# A minibinder against a Bacillaceae CBS domain protein

We began with a helical minibinder of 87 residues, set against a CBS domain-containing protein from Bacillaceae.

Target sequence: MKVAEVMTADVDCCTPENSCTEAAVKMKDLDVGVIPICENEKLLGIITDRDIVVKGLANNLSGESSISKLMTNDVVSGTKEMSVEEAANIMSQHQIRRLPIVENDKLVGIVSLGDLAVSHQSDEKSGKTLENISVPAEPNK

Starting binder: SYRRRRYRLMREMMRIAFNFMERNANEMRDAVRRKKIDEFLELIKPLSVFLRAIFIQFFEKYKGQPIESPEEFGEKFEEFLYEIFFN

This is the structural model for those sequences.
Amino acid sequence: MKVAEVMTADVDCCTPENSCTEAAVKMKDLDVGVIPICENEKLLGIITDRDIVVKGLANNLSGESSISKLMTNDVVSGTKEMSVEEAANIMSQHQIRRLPIVENDKLVGIVSLGDLAVSHQSDEKSGKTLENISVPAEPNK
Amino acid sequence: SYRRRRYRLMREMMRIAFNFMERNANEMRDAVRRKKIDEFLELIKPLSVFLRAIFIQFFEKYKGQPIESPEEFGEKFEEFLYEIFFN
């Protein structure tokens, strides 16, 4: 299974000129902790809720401050042709929950670890291994 | 039923996590716990790279922050799964 088959192609981005408040509002409205930063469809970076707190508020930057001051420019990204397993390994290795997907320097999608996990619920290999680790027959709730 | 599938997977992962904690709760210093975590992560590796990735990220998030009881473990893991599946 390829990343192109499961990625979200309609990606909501910020620009470098957006304020920290605008980025935080997007995070709240989309219920995410990370927003890609794009200009002319080109992926320039990411901004996280941790960036806003640690790099912004902790250094007395106001919510009106530009996110370009805080963003992470060295962005880990994937490709459309990447396998979903390879994408999950990259996300685990880099401790990220969302992986931007880039084609010709342009942001074309995003994958989330949660959505990948849900898409694999019916994997027969998963069921067999779970039986081997002797999980309780009934959940605690 | 997309929302229902997410809750089902959370319950399955909570069940797996609870089983791990029950089997390892009584003998854990941090060093021994880390060895047991590594063994668990290798056990689930052929099962799902996605489930394994979620567990790795949880254990890394709470690295160096002692979790004192199975009840506390369950609360923190459930909160973490909510962030994974509903953010």
């Amino acid at each position: 299974m390829k990343v192109a088959e499961v990625m979200t192609a309609d990606v909501d981005c910020c620009t470098p000129e957006n304020s920290c408040t605008e980025a935080a509002v997007k995070m709240k409205d989309l219920d995410v902790g990370v927003i890609p930063i794009c200009e002319n469809e080109k992926l320039l970076g990411i901004i996280t809720d941790r960036d806003i707190v640690v790099k912004g508020l902790a250094n007395n930057l106001s919510g009106e401050s530009s996110i370009s001051k805080l963003m992470t420019n060295d962005v880990v990204s994937g490709t459309k042709e990447m396998s979903v397993e390879e994408a999950a390994n990259i996300m685990s290795q880099h401790q990220i929950r969302r992986l931007p997907i880039v084609e010709n320097d342009k942001l074309v999608g995003i994958v989330s670890l949660g959505d990948l996990a849900v898409s694999h619920q019916s994997d027969e290999k998963s069921g067999k291994t779970l039986e081997n680790i002797s999980v309780p027959a009934e959940p605690n709730k | 039923s997309y929302r229902r599938r997410r809750y089902r997977l959370m319950r399955e992962m909570m069940r797996i996590a609870f089983n791990f904690m029950e089997r390892n709760a009584n003998e854990m210093r941090d060093a021994v716990r880390r060895k047991k975590i590594d063994e668990f992560l290798e056990l689930i590796k052929p099962l799902s790279v996605f489930l394994r990735a979620i567990f790795i990220q949880f254990f890394e998030k709470y690295k160096g922050q002692p979790i004192e009881s199975p009840e506390e473990f369950g609360e923190k893991f459930e909160e973490f799964l909510y962030e994974i599946f509903f953010n």

The binder's helix 3 laid Val49 and Phe50 against a largely nonpolar target surface around Ala88, Leu113 and Ala117. Helix 4 met target Arg97 and the stretch from Gly114 to Val118, while helix 1 ran past Val118 toward the target's tail. All structures and binding changes here were computed, and none was checked by measurement.

## Helix 1 and the face of helix 3

The first trial was Tyr2Phe. Binder Tyr2 hydrogen-bonded to target Asp115 and leaned on Val118. The mutant was predicted to hold the target about as tightly as the starting design. Phe2 kept the Val118 contact, and a new salt bridge from binder Arg6 to Asp115 may have offset the lost hydrogen bond.

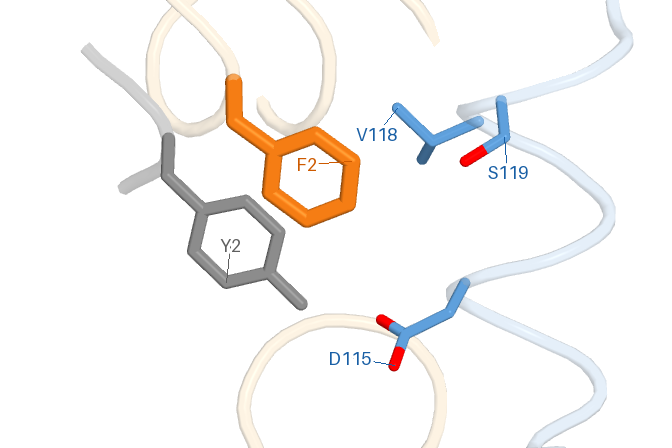
Tyr2Phe near target Asp115 and Val118, with the old side chain gray, the new one orange and target residues blue. In every panel, a dashed line is a polar contact in that particular model; a bond that most other predictions lack is treated as absent in the text.

Trial 2 combined Tyr2Phe with Asn19Tyr, Pro46Glu and Phe86Tyr. Asn19 grazed the target's tail, Pro46 had no lasting contact, and Phe86 brushed target Asp31. The model suggested that affinity stayed where it was. Tyr19 settled against target Ile133, but Glu46 and Tyr86 found little to hold, and the set was not kept.

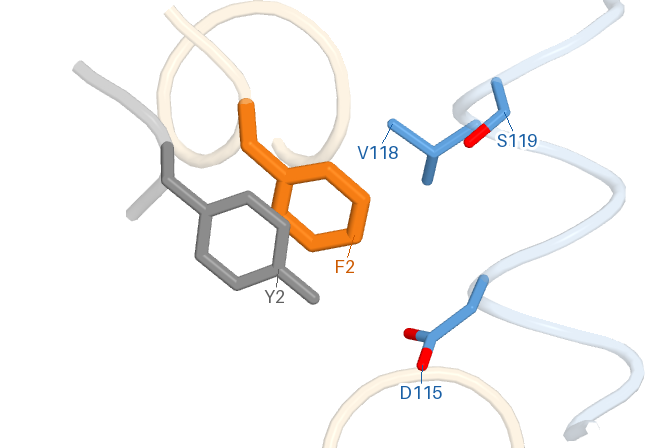
Tyr2Phe beside target Asp115, Val118 and Ser119.

Trial 3 was Phe50Trp, in helix 3. Phe50 sat among target Val84, Ala88, Leu113, Leu116, Ala117 and His120. The mutation was predicted to be favorable for binding, and it gave us a new working design. Trp50 kept those neighbors and also reached Val111, so the larger ring probably filled this nonpolar hollow more fully.

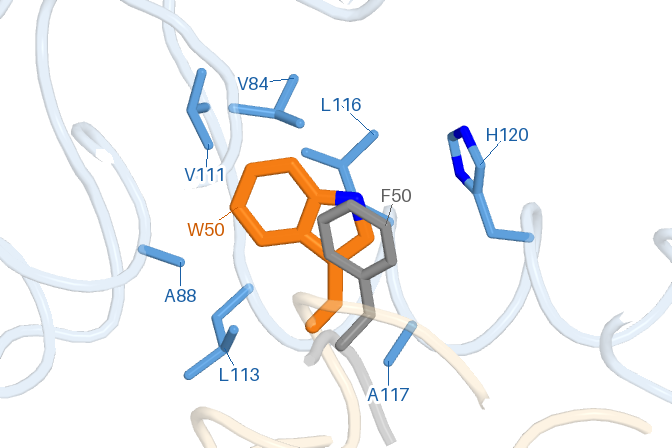
Phe50Trp among target Val84, Val111, Leu113 and His120.

## Around Arg97 and the target's tail

Trial 4 brought together Ile16Leu, Arg23Ser, Glu60Arg and Asn87Tyr. Ile16 rested on target Leu130, Ile133 and Ser134, Arg23 and Glu60 skimmed Ala137 and Gln95 respectively, and the backbone of Asn87 hydrogen-bonded to Arg98. Our model suggested that the set severely hindered recognition. No reliable pose emerged, and no single mutation could be blamed.

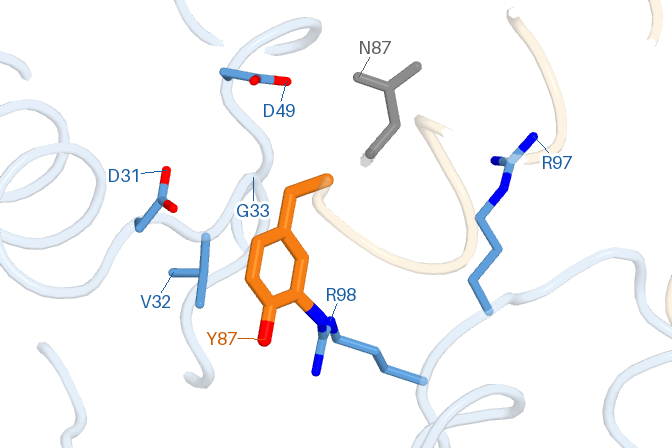
Asn87Tyr near target Asp31, Arg97 and Arg98.

Trial 5 was Gln57Asn. Binder Gln57 hydrogen-bonded to the target backbone at Met91 and Ile96 and lay against Ser92 and Gln95. The mutant was expected to hold on far more loosely than the working design, and it could not be placed with confidence. The shorter amide may have struggled to reach that backbone from this particular pose.

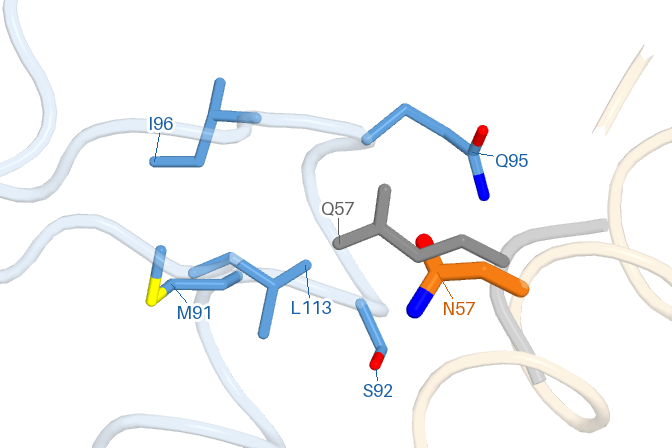
Gln57Asn, laid onto the earlier pose, near target Met91, Gln95 and Ile96.

Trial 6 tested Ile84Arg, in helix 4, where the isoleucine lay against target Arg97. Predicted affinity fell far lower, with no dependable pose. Replacing a nonpolar neighbor of Arg97 with another positive charge plausibly caused repulsion.

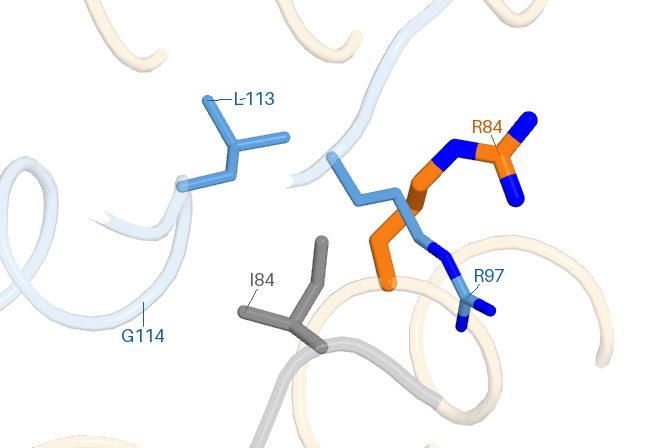
Ile84Arg beside target Arg97, Leu113 and Gly114.

Trial 7 combined Glu22Gln, Arg23Met, Leu43Thr and Leu47Phe. The first three sites made little or no contact, whereas Leu47 nestled against target Thr129, Leu130 and Ile133 and bonded to Ser126 through its backbone. The set was computed to be highly unfavorable for binding. The pose was uncertain, and crowding by Phe47 was only one possible cause.

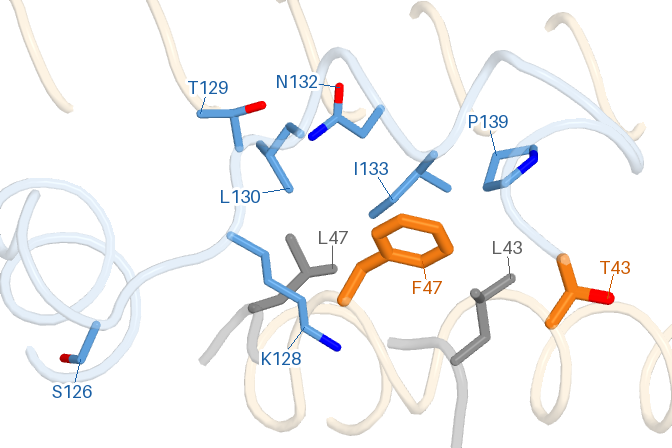
Leu47Phe and Leu43Thr near target Thr129, Leu130 and Ile133.

Trial 8 combined Tyr2Glu, Trp50Tyr, Gln57Asn and Asn87Gln. Tyr2 bonded to target Asp115, Trp50 filled the hollow, Gln57 held the backbone at Met91 and Ile96, and Asn87 bonded to Arg98. Our model suggested that these mutations enhanced recognition, and all four entered the working design.

The binder shifted. Glu2 let go of the target, Tyr50 gained Glu85 while giving up Val111 and Leu113, and Gln87 kept the backbone bond. Asn57 reached the Ile96 backbone, so the shift may explain why a mutation that fared badly alone was tolerated here. No one mutation could take the credit.

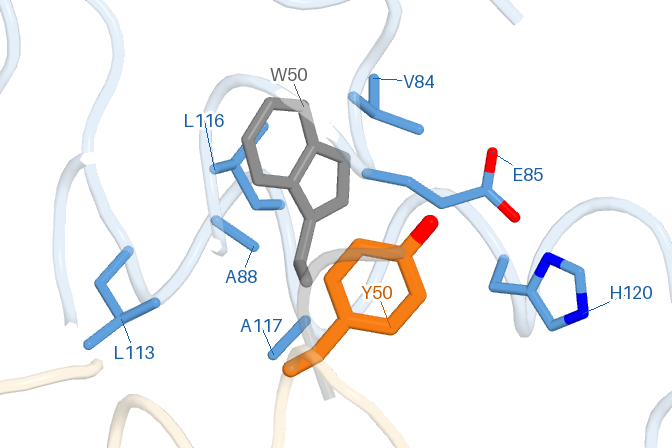
Trp50Tyr among target Val84, Glu85, Ala88 and His120.

## Along the Asp115 helix

Trial 9 made Arg6Thr, Ile16Trp, Ile54Val and Phe80Asp. Arg6 formed a salt bridge with target Asp115, while Ile16, Ile54 and Phe80 touched Ile133, Leu113 and Arg97 respectively. The variant was predicted to hold on far more loosely than the working design. It had no trustworthy pose, perhaps because charge pairing and nonpolar packing were disturbed together.

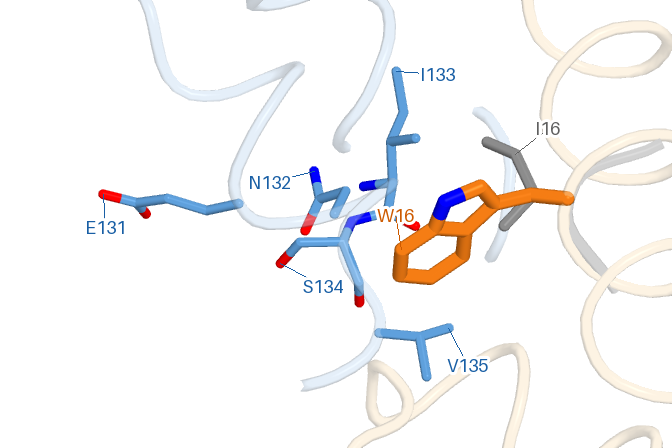
Ile16Trp, laid onto the earlier pose, near target Ile133 and Ser134.

Trial 10 was Phe85Leu. In helix 4, Phe85 covered target Gly114, Ala117 and Val118. The model suggested that this left affinity much lower than before. The binder moved, and Leu85 only grazed Gly114. Glycine and alanine leave a shallow surface, which a broad, flat ring probably covered better than a branched chain could.

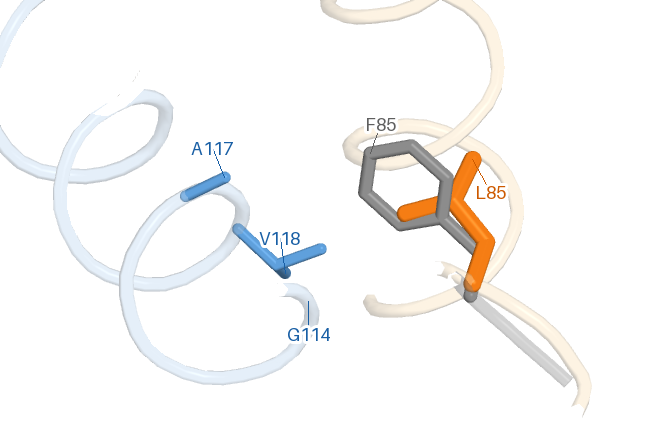
Phe85Leu against target Gly114, Ala117 and Val118.

Trial 11 paired Met10Ala with Glu60Gly. Met10 leaned on target Val118, and Glu60 on Gln95. The pair was predicted to be favorable for binding, and both joined the working design. Each smaller residue touched the target less, but the pose shifted, binder Tyr7 reached target Glu138, and Asn57 gained a hydrogen bond to the Met91 backbone. Removing bulk may have let the binder settle more comfortably.

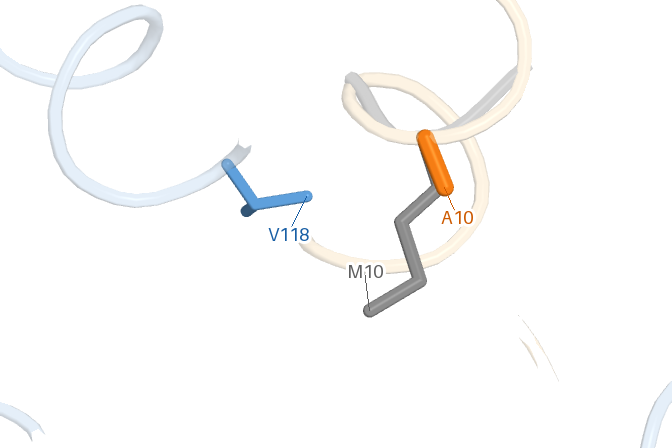
Met10Ala beside target Val118, with the old binder laid onto the new pose.

Trial 12 was Tyr50Phe. Tyr50 occupied the hollow and by now hydrogen-bonded to target Glu85. Our model suggested that recognition was essentially unaffected, so we retained tyrosine. Phe50 kept the same neighbors in a shifted pose without the hydrogen bond, which implied that the hydroxyl contributed little.

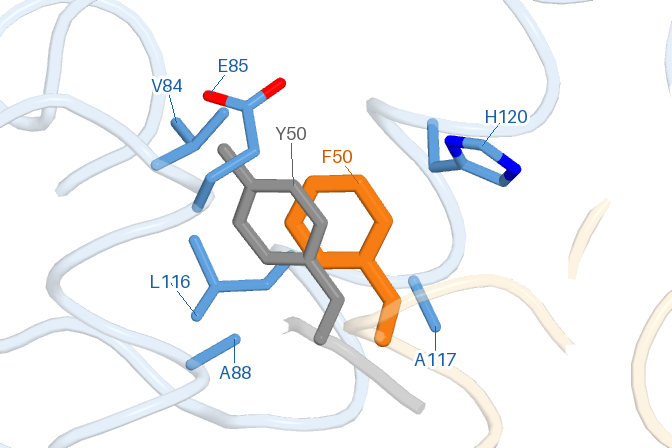
Tyr50Phe among target Glu85, Ala88, Leu116 and His120.

Trial 13 paired Glu83Asp with Phe85Asn. Glu83 formed a salt bridge with target Arg97, and Phe85 covered the Gly114 patch. The mutant was expected to hold on far more loosely, and no convincing pose was found. Losing the ring was a likely cause, given Phe85Leu, though the shorter acid may also have mattered.

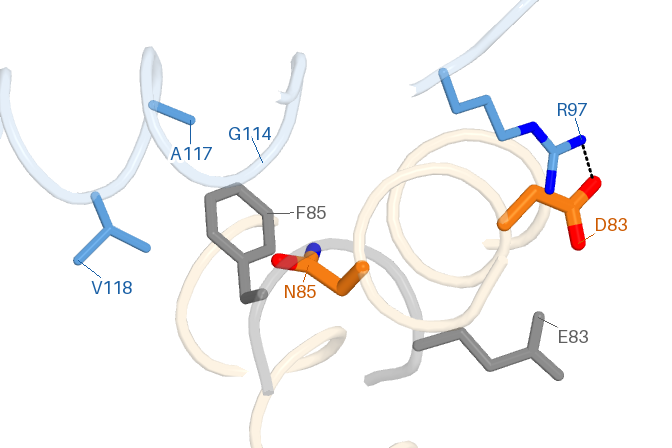
Phe85Asn and Glu83Asp near target Arg97, Gly114 and Val118.

Trial 14 combined Arg6Val and Arg15Lys. Arg6 paired with target Asp115, while Arg15 just brushed Ile133. The model put affinity far lower than before. In the shifted pose, Val6 rested on Val118, Lys15 skimmed Ser134, and Tyr7 left Glu138. The lost salt bridge seemed the likelier culprit, although Arg6 was never mutated alone.

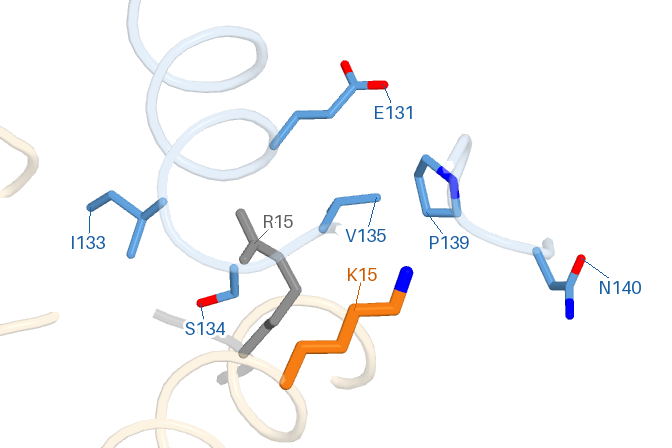
Arg15Lys near target Ile133, Ser134 and Val135.

## Helix 3 and the binder's C-terminus

Trial 15 tried Tyr50Gln, replacing the ring that spanned the hollow from target Val84 to His120. The mutation was predicted to be neutral for binding and was not adopted. Gln50 touched only Leu116, Ala117 and His120, but binder Ser48 now met His120 and Ala53 met Ala88. Such neighbors may have compensated, so a ring appeared dispensable in this setting.

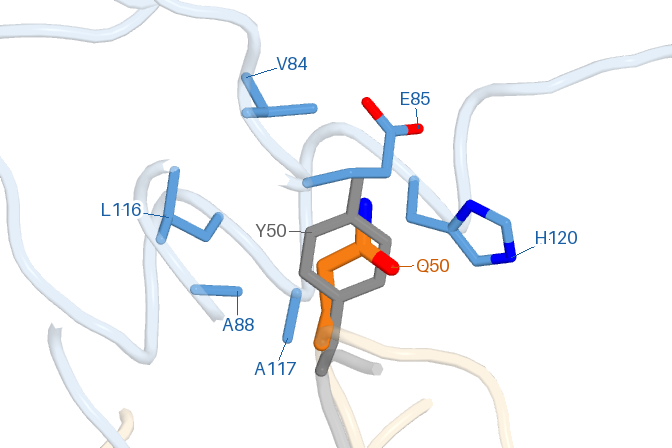
Tyr50Gln among target Leu116, Ala117 and His120.

Trial 16 was Gln87Asp, at the terminal residue whose backbone bonded to target Arg98. Our model suggested no real effect on recognition, and glutamine stayed. Asp87 preserved the bond despite a shift in pose, as one might expect for a contact made by the main chain.

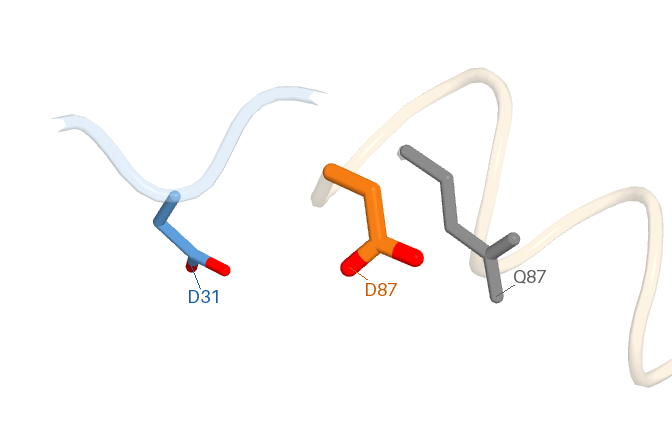
Gln87Asp near target Asp31.

Trial 17 combined Arg11Asp, Tyr50Phe, Phe86Tyr and Gln87Asp. Arg11 and Phe86 lightly touched target Pro136 and Asp31 respectively, Tyr50 bonded to Glu85, and Gln87 to Arg98. The variant was predicted to hold on more loosely than the working design. The binder shifted, Asp11 and Tyr86 made no lasting contact, Phe50 lost His120 and the Glu85 bond, and Asp87 lost its bond to Arg98. Since Tyr50Phe and Gln87Asp were each neutral alone, the other mutations or the combination were probably responsible.

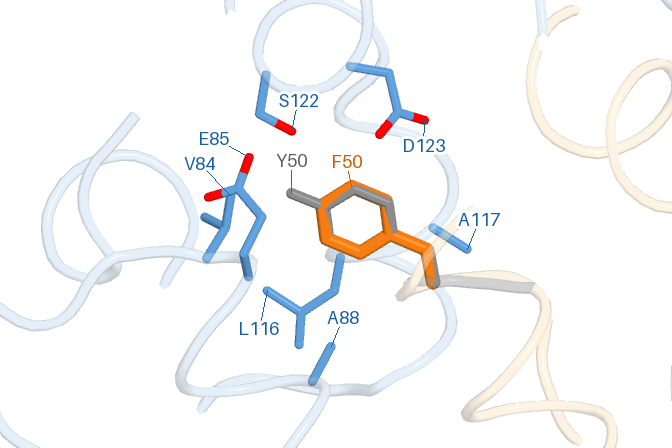
Tyr50Phe near target Glu85, Ala88 and Leu116, with the old binder laid onto the new pose.

Trial 18 was Val49Tyr. Binder Val49 fitted against target Glu85 and Ala88. The model suggested that affinity ended up much lower than before. Tyr49 lost Ala88, the pose moved, and Tyr50 lost its hold on Glu85. The ring was probably too bulky for this close approach between helices.

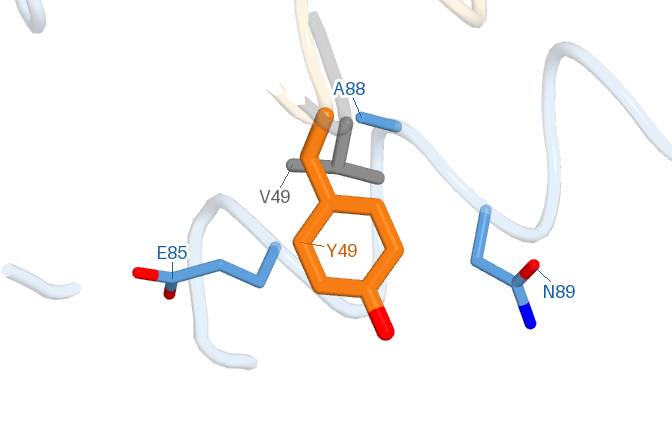
Val49Tyr beside target Glu85, Ala88 and Asn89.

Trial 19 paired Glu83Asp with Phe85Ser, at the salt bridge to target Arg97 and the ring over Gly114. The pair was computed to be strongly unfavorable for binding, and the complex could not be modelled reliably. A small polar serine would presumably leave the patch uncovered, though the share due to Asp83 remained unknown.

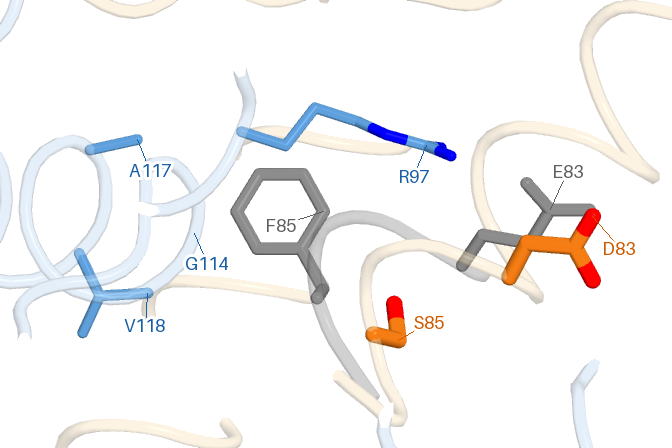
Phe85Ser and Glu83Asp, laid onto the earlier pose, near target Arg97, Gly114 and Val118.

## What the target wants

The best design came from trial 11. It carried Tyr2Glu, Met10Ala, Phe50Tyr, Gln57Asn, Glu60Gly and Asn87Gln, had a confidently modelled interface, and was predicted to bind far better than the start.

Final binder: SERRRRYRLAREMMRIAFNFMERNANEMRDAVRRKKIDEFLELIKPLSVYLRAIFINFFGKYKGQPIESPEEFGEKFEEFLYEIFFQ

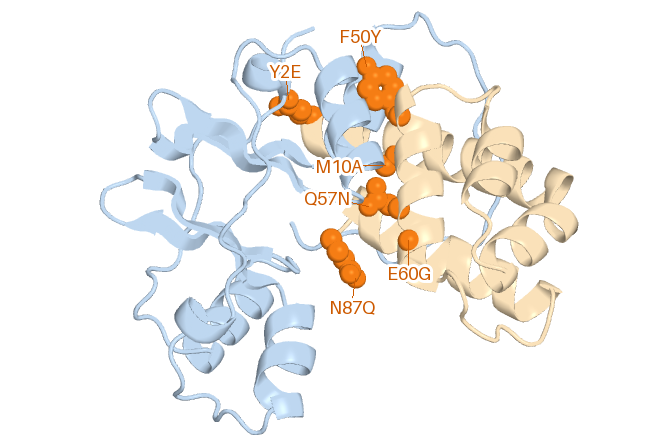
The final complex, with the target pale blue, the binder pale orange and side chains that differ from the start as orange spheres.

The predictions favored phenylalanine at binder position 85 over target Gly114, Ala117 and Val118, a compact residue at 49 against Ala88, and nonpolar Ile84 beside Arg97. They also supported keeping the salt bridges from binder Arg6 to target Asp115 and from Glu83 to Arg97, though neither was tested alone.

Position 50 was more forgiving: tryptophan beat phenylalanine early on, while tyrosine, phenylalanine and glutamine were comparable later. An amide at 57 reached the target backbone, with the suitable length apparently depending on the pose. Small residues at 10 and 60 were favored as a pair, and position 87 tolerated different side chains. The predictions argued against bulk at 49, a positive charge at 84, and giving up the ring at 85.